# Designing an antibody Fv against a Bacteroidales T9SS type A sorting domain-containing protein

Target sequence: MTLETIVSYAQIPPVCGNNAFQGVDKSKCIVRVALSKVDAYKAADTWGEFVNIQGDEALSIDGLHEESSKVDIYNLQGRLLYPKADIEEVKDALPKGVYLLRQGQRTIKVAF

Starting heavy (HC) and light (LC) variable domains, each numbered sequentially: VH: QVQLVQSGGGLVKPGGSLRLSCAASGFTISDDYMSWIRQAPGKGLEWVSDIYAVEGGTEYADFVKGRLTISRDNVKNSMYLHMNSLRVEDTAVYYCARITIMDSVWGQGTLVTVSA VL: EIVMTQSPGTLSLSPGETATLSCRASQMIDDIFFAWYQQRRGQAPRLLIYGASTRATDTPDRFRGSGSGTDFILTISRLEPEDFAVYYCQYQESSSLTFGQGTKLEIK

All structures and binding outcomes described here are computed predictions; none has been measured.

## Round 1: LC E93Q

LC Glu93, in CDR-L3, grazes target Arg102. With glutamine, predicted binding is about the same as for the starting design, which remains the reference. The variant's pose is uncertain, but the charge appears dispensable.

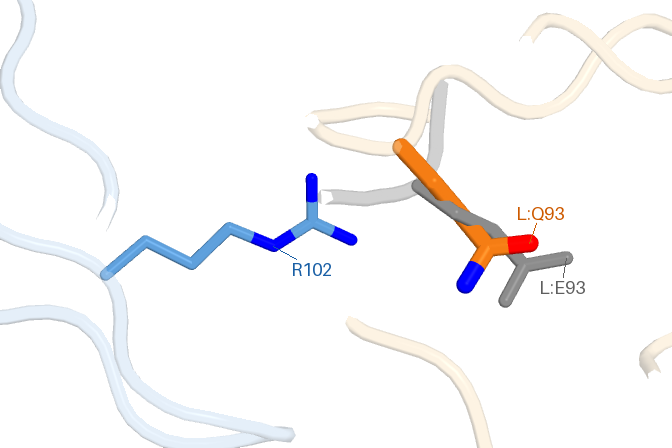
LC E93Q near target Arg102, with the old side chain gray, the new one orange and target residues blue. Dashes in these pictures mark polar contacts in a single prediction; the discussion ignores those that don't recur across predictions.

## Round 2: HC D31V + LC I29L + LC Y91Q

HC Asp31 and LC Ile29 lightly touch target Arg79 and Gln105, respectively, while LC Tyr91 hydrogen-bonds to target Arg102. The combination is predicted to bind worse and is dropped. No reliable pose emerges. Losing the tyrosine's bond is a plausible cause, but the replacements cannot be separated.

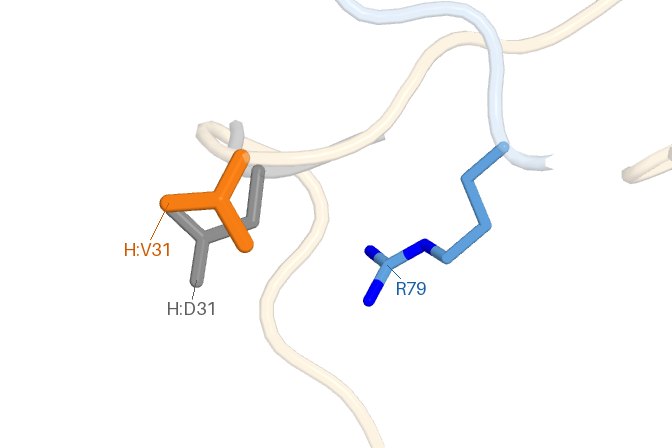
HC D31V near target Arg79, overlaid on the reference pose.

## Round 3: LC M28F

LC Met28, in CDR-L1, hydrogen-bonds through its backbone to target Gln105. The replacement leaves the modelled interaction essentially unchanged and is not kept. Phenylalanine only brushes that glutamine, suggesting that the bond contributes little.

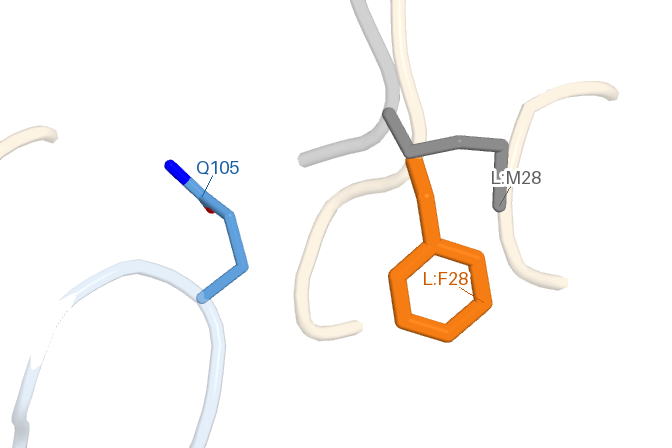
LC M28F beside target Gln105.

## Round 4: HC Y33F

HC Tyr33, in CDR-H1, rests against target Leu80. The variant performs like the reference in silico and is set aside. Phenylalanine preserves this nonpolar contact, so the hydroxyl seems unnecessary.

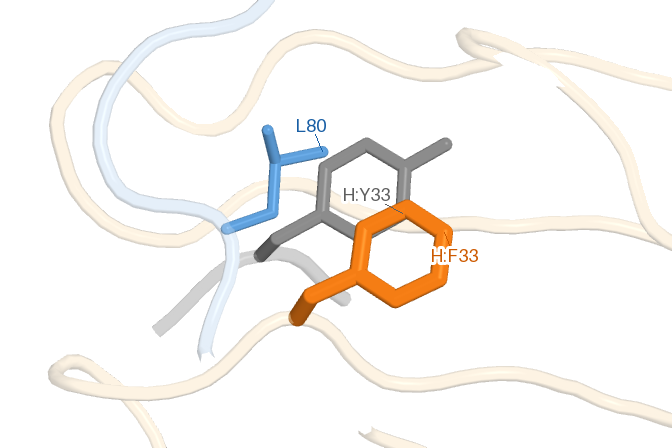
HC Y33F beside target Leu80.

## Round 5: LC I29N

LC Ile29 makes marginal contact with target Gln105. Predicted binding holds level with asparagine, and the reference stands. The pose is too uncertain to show what the polar side chain does.

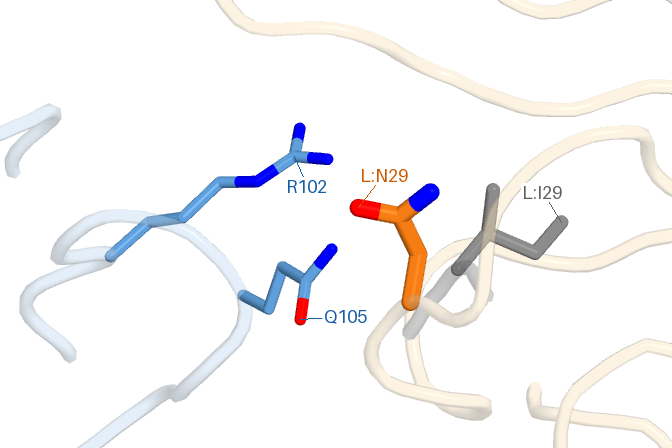
LC I29N with target Arg102 and Gln105.

## Round 6: HC D31F

HC Asp31, in CDR-H1, lies at the edge of target Arg79. Phenylalanine makes no clear difference to predicted binding and is not adopted. This hints that the acid is unimportant, although the model cannot place the variant reliably.

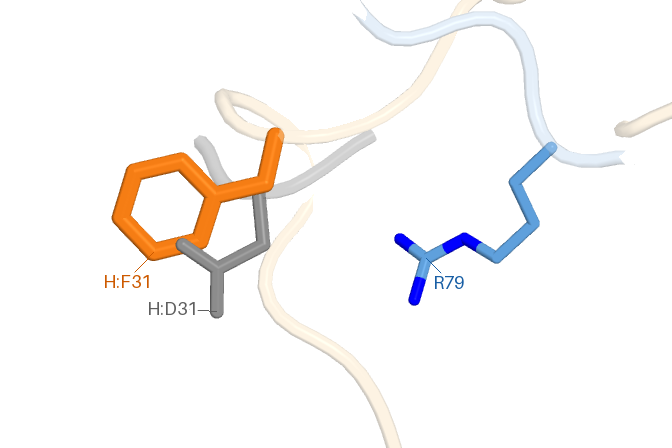
HC D31F near target Arg79.

## Round 7: LC D30N

LC Asp30, in CDR-L1, hydrogen-bonds to target Thr107. The modelled interface improves greatly, and this variant becomes the reference.

LC Asn30 lies against target Gln105 and hydrogen-bonds to its backbone, while LC Tyr91 gains contact with the same glutamine. Asparagine resembles aspartate in size but is neutral and can donate hydrogen bonds, which probably suits this stretch of backbone.

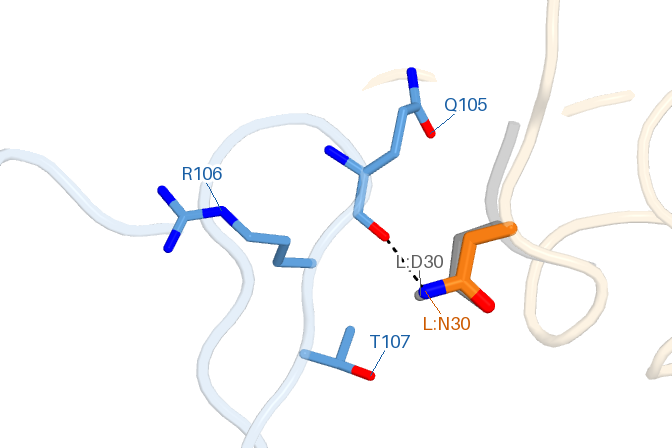
LC D30N with target Gln105, Arg106 and Thr107.

## Round 8: HC Y52F

HC Tyr52, in CDR-H2, sits against target Leu80 and Pro83. The modelled interaction is about as strong after the replacement, so the reference is retained. Phenylalanine keeps both contacts, which apparently do not need the hydroxyl.

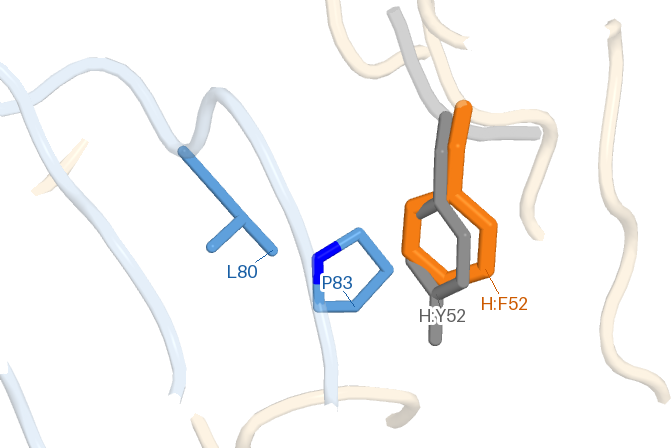
HC Y52F with target Leu80 and Pro83.

## Round 9: HC D32E + HC T100A + LC I32E

HC Asp32 forms a salt bridge with target Arg79, and HC Thr100 leans on that arginine. LC Ile32 skims target Thr107. Predicted binding is far weaker, and all three replacements are discarded.

HC Glu32 keeps the salt bridge and HC Ala100 the contact. LC Glu32 lightly touches target Leu100 and Thr107, while LC Tyr91 loses its hydrogen bond and packing with target Gln105. The losses point toward the LC, though this round alone cannot assign the cause.

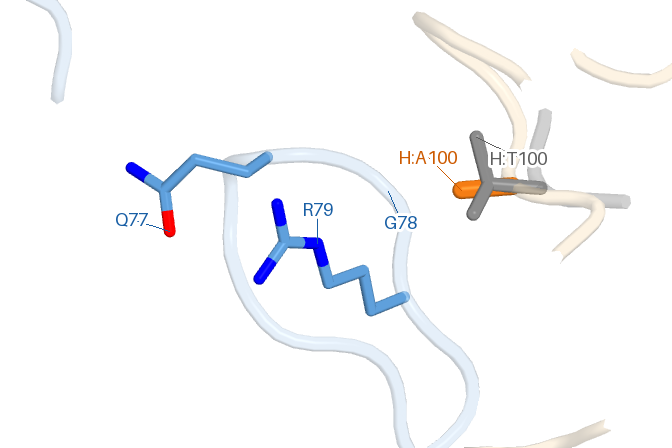
HC T100A with target Gln77, Gly78 and Arg79.

## Round 10: HC V54L

HC Val54, in CDR-H2, just reaches target Tyr82. With leucine, predicted binding neither rises nor falls appreciably, and valine stays. The longer side chain settles against that tyrosine, and LC Ser94 regains a hydrogen bond to target Asp72 seen in the starting design. Added contacts do not guarantee a better prediction.

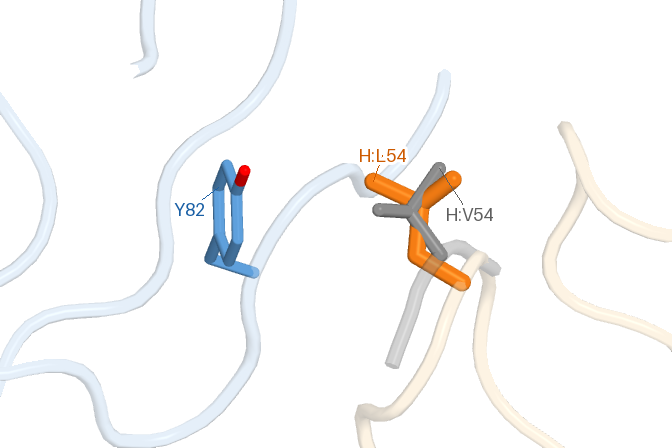
HC V54L beside target Tyr82.

## Round 11: LC I32E

LC Ile32, the CDR-L1 residue that skims target Thr107, is now replaced alone. The modelled interface deteriorates sharply, and the variant is rejected.

Glutamate contacts and hydrogen-bonds to the threonine, and LC Ser94 meets target Pro83. However, LC Phe33 loses contact with target Thr107, and LC Tyr91 no longer nestles against target Gln105. The charge seems to unsettle neighbouring packing, and this replacement could by itself explain round 9.

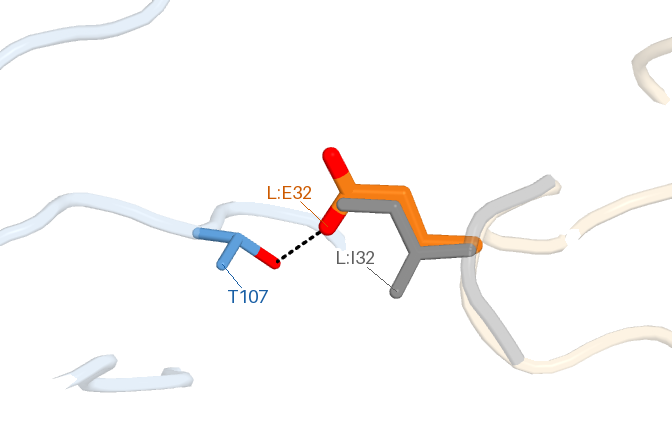
LC I32E beside target Thr107.

## Round 12: LC N30L

LC Asn30 contacts target Gln105 and hydrogen-bonds to its backbone. The leucine variant underperforms in silico, so asparagine is retained. Leucine lies against target Gln105 and Arg106 but cannot make the side-chain hydrogen bond, and LC Tyr91 again loses its packing with the glutamine. Neutrality alone seems insufficient to match the amide.

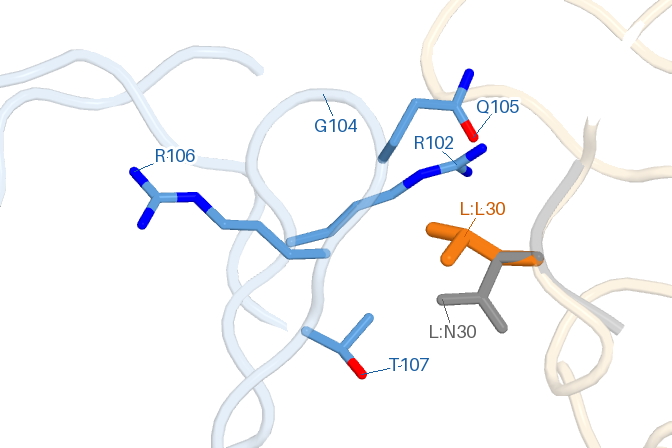
LC N30L with target Gln105, Arg106 and Thr107.

## Round 13: LC F33L

LC Phe33, in CDR-L1, lies against target Tyr74, Arg102 and Thr107, all on strands. With leucine, the design is predicted to bind much worse and is discarded. There is no dependable pose to inspect, but a smaller, branched side chain probably cannot cover this surface as the flat ring does.

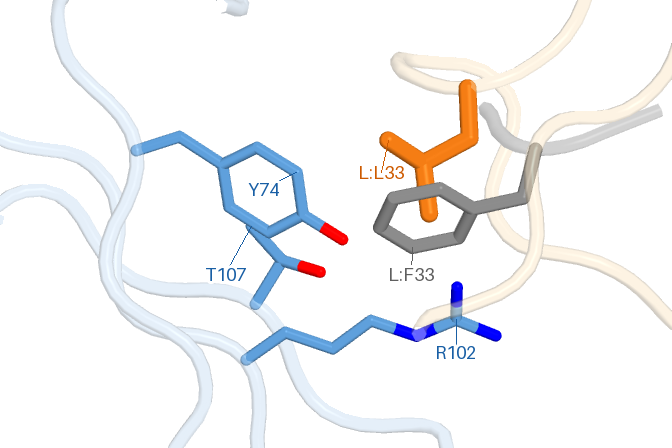
LC F33L with target Tyr74, Arg102 and Thr107.

## Round 14: LC I29F

LC Ile29 still has only slight contact with target Gln105. The modelled interaction gets weaker, and isoleucine stays. Phenylalanine makes no closer contact. The backbones of LC Met28 and Asn30 gain hydrogen bonds to the glutamine, but LC Tyr91 loses its packing there, suggesting that the bulky ring shifts the loop unfavorably.

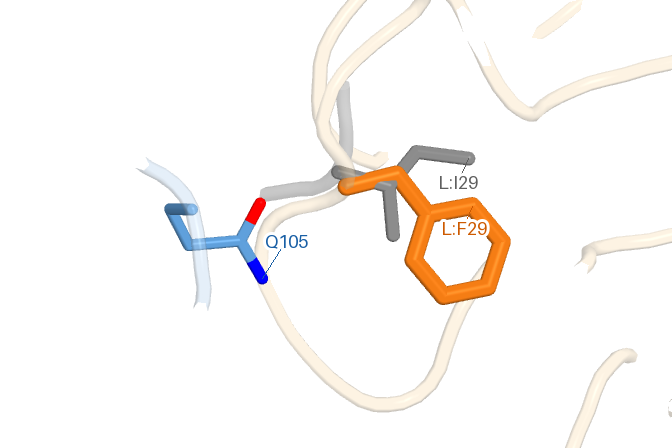
LC I29F near target Gln105.

## Round 15: HC V54I + LC I32N + LC F33Y

HC Val54 grazes target Tyr82, LC Ile32 skims target Thr107, and LC Phe33 covers target Tyr74, Arg102 and Thr107. This combination badly underperforms in silico and is dropped. Its pose is unresolved. Added polarity at the sensitive LC positions is a reasonable suspect, but none of these replacements is tested alone.

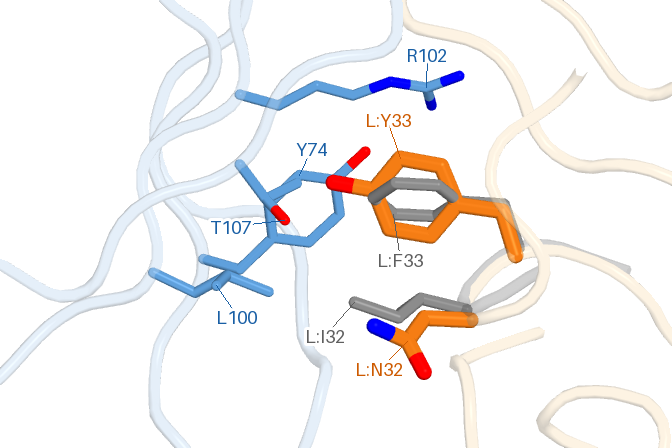
LC F33Y + LC I32N with target Tyr74, Leu100, Arg102 and Thr107, overlaid on the reference pose.

## Round 16: HC Y33T

HC Tyr33 rests against target Leu80. Predicted binding is stronger with threonine, and the variant becomes the reference.

The smaller residue hardly reaches the leucine, while LC Ser94 recovers its hydrogen bond to target Asp72. That bond also returns in rounds 10, 12 and 14 without net benefit, so the contacts do not explain the gain. Since phenylalanine made no difference here, removing bulk may let the Fv sit better.

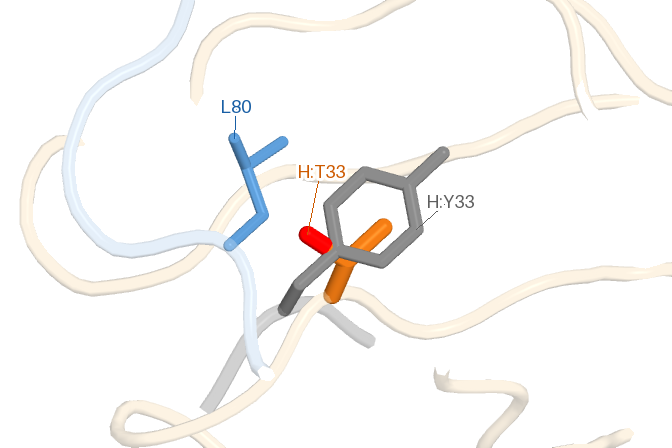
HC Y33T near target Leu80.

## Round 17: HC Y52F + HC I101V + LC S95D

HC Tyr52 contacts target Leu80 and Pro83. HC Ile101, in CDR-H3, lies against target Tyr74 and Gly78 and shares a backbone-to-backbone hydrogen bond with the glycine. LC Ser95, in CDR-L3, brushes target Lys84. The modelled interaction gets stronger, and all three replacements enter the reference.

HC Phe52 and Val101 preserve the earlier contacts, while LC Asp95 forms a salt bridge with the lysine. LC Ile32 now packs against target Leu100, and LC Ser94 against target Asp72. The charge pair is an attractive explanation, since HC Y52F alone changed little, but it is not isolated from the other replacements.

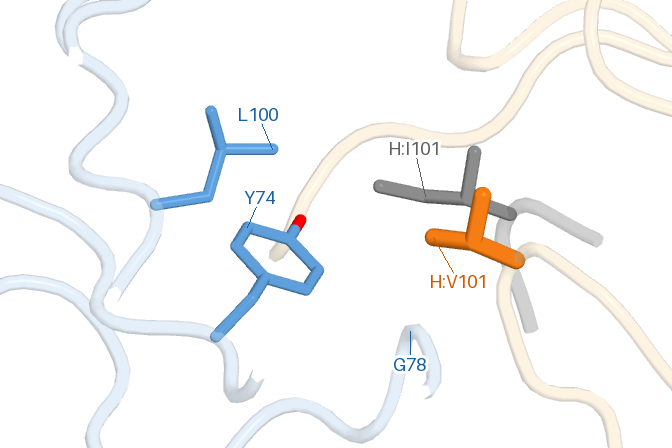
HC I101V with target Tyr74, Gly78 and Leu100.

## Round 18: LC I32E

In the current reference, LC Ile32 sits against target Leu100. With glutamate, predicted binding is much weaker, and the reference stands. The acid trades that hydrophobic contact for a hydrogen bond to target Thr107. Although the backbone of LC Met28 gains a bond to target Gln105, LC Tyr91 and Glu93 lose theirs. Once more, charge here appears to disrupt the surrounding contacts.

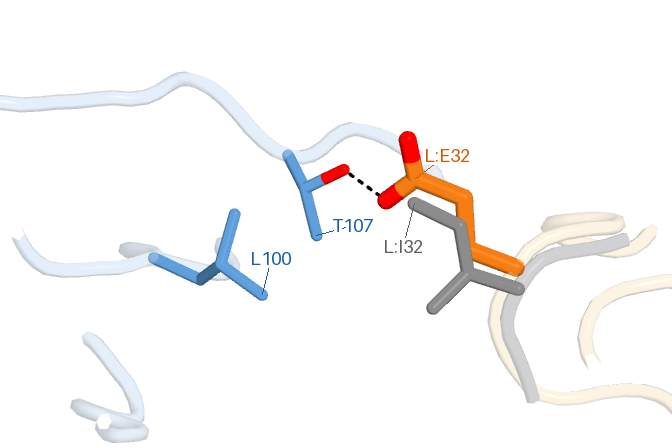
LC I32E with target Leu100 and Thr107.

## What the predictions favor

The best design comes from round 17 and carries HC Y33T + HC Y52F + HC I101V + LC D30N + LC S95D. It has a confidently modelled interface and is predicted to bind far better than the starting design.

Final sequences: VH: QVQLVQSGGGLVKPGGSLRLSCAASGFTISDDTMSWIRQAPGKGLEWVSDIFAVEGGTEYADFVKGRLTISRDNVKNSMYLHMNSLRVEDTAVYYCARITVMDSVWGQGTLVTVSA VL: EIVMTQSPGTLSLSPGETATLSCRASQMINDIFFAWYQQRRGQAPRLLIYGASTRATDTPDRFRGSGSGTDFILTISRLEPEDFAVYYCQYQESDSLTFGQGTKLEIK

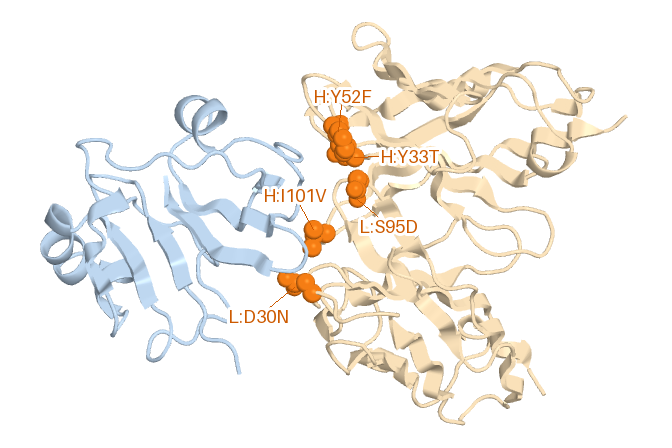
The final complex, with the target pale blue, the binder pale orange and side chains that differ from the start as orange spheres.

The clearest preferences lie in CDR-L1. The predictions favor a neutral amide at LC 30 to hydrogen-bond with target Gln105 and Thr107, hydrophobic isoleucine at LC 32 against target Leu100, and phenylalanine at LC 33 over target Tyr74, Arg102 and Thr107. LC Tyr91 supports this patch by bonding to target Arg102 and Gln105.

The target's loops accommodate acids opposite their positive charges, with HC Asp32 at target Arg79 and LC Asp95 at target Lys84, although neither acid is tested alone. A ring at HC 52 covers target Leu80 and Pro83, a branched aliphatic residue at HC 101 meets target Tyr74 and Gly78, and small threonine is preferred to a ring at HC 33.

The predictions argue against acids at LC 30 and LC 32, leucine at LC 30 or LC 33, and a bulky ring at LC 29. Above all, they disfavor gaining a local hydrogen bond at the expense of the packing around target Gln105.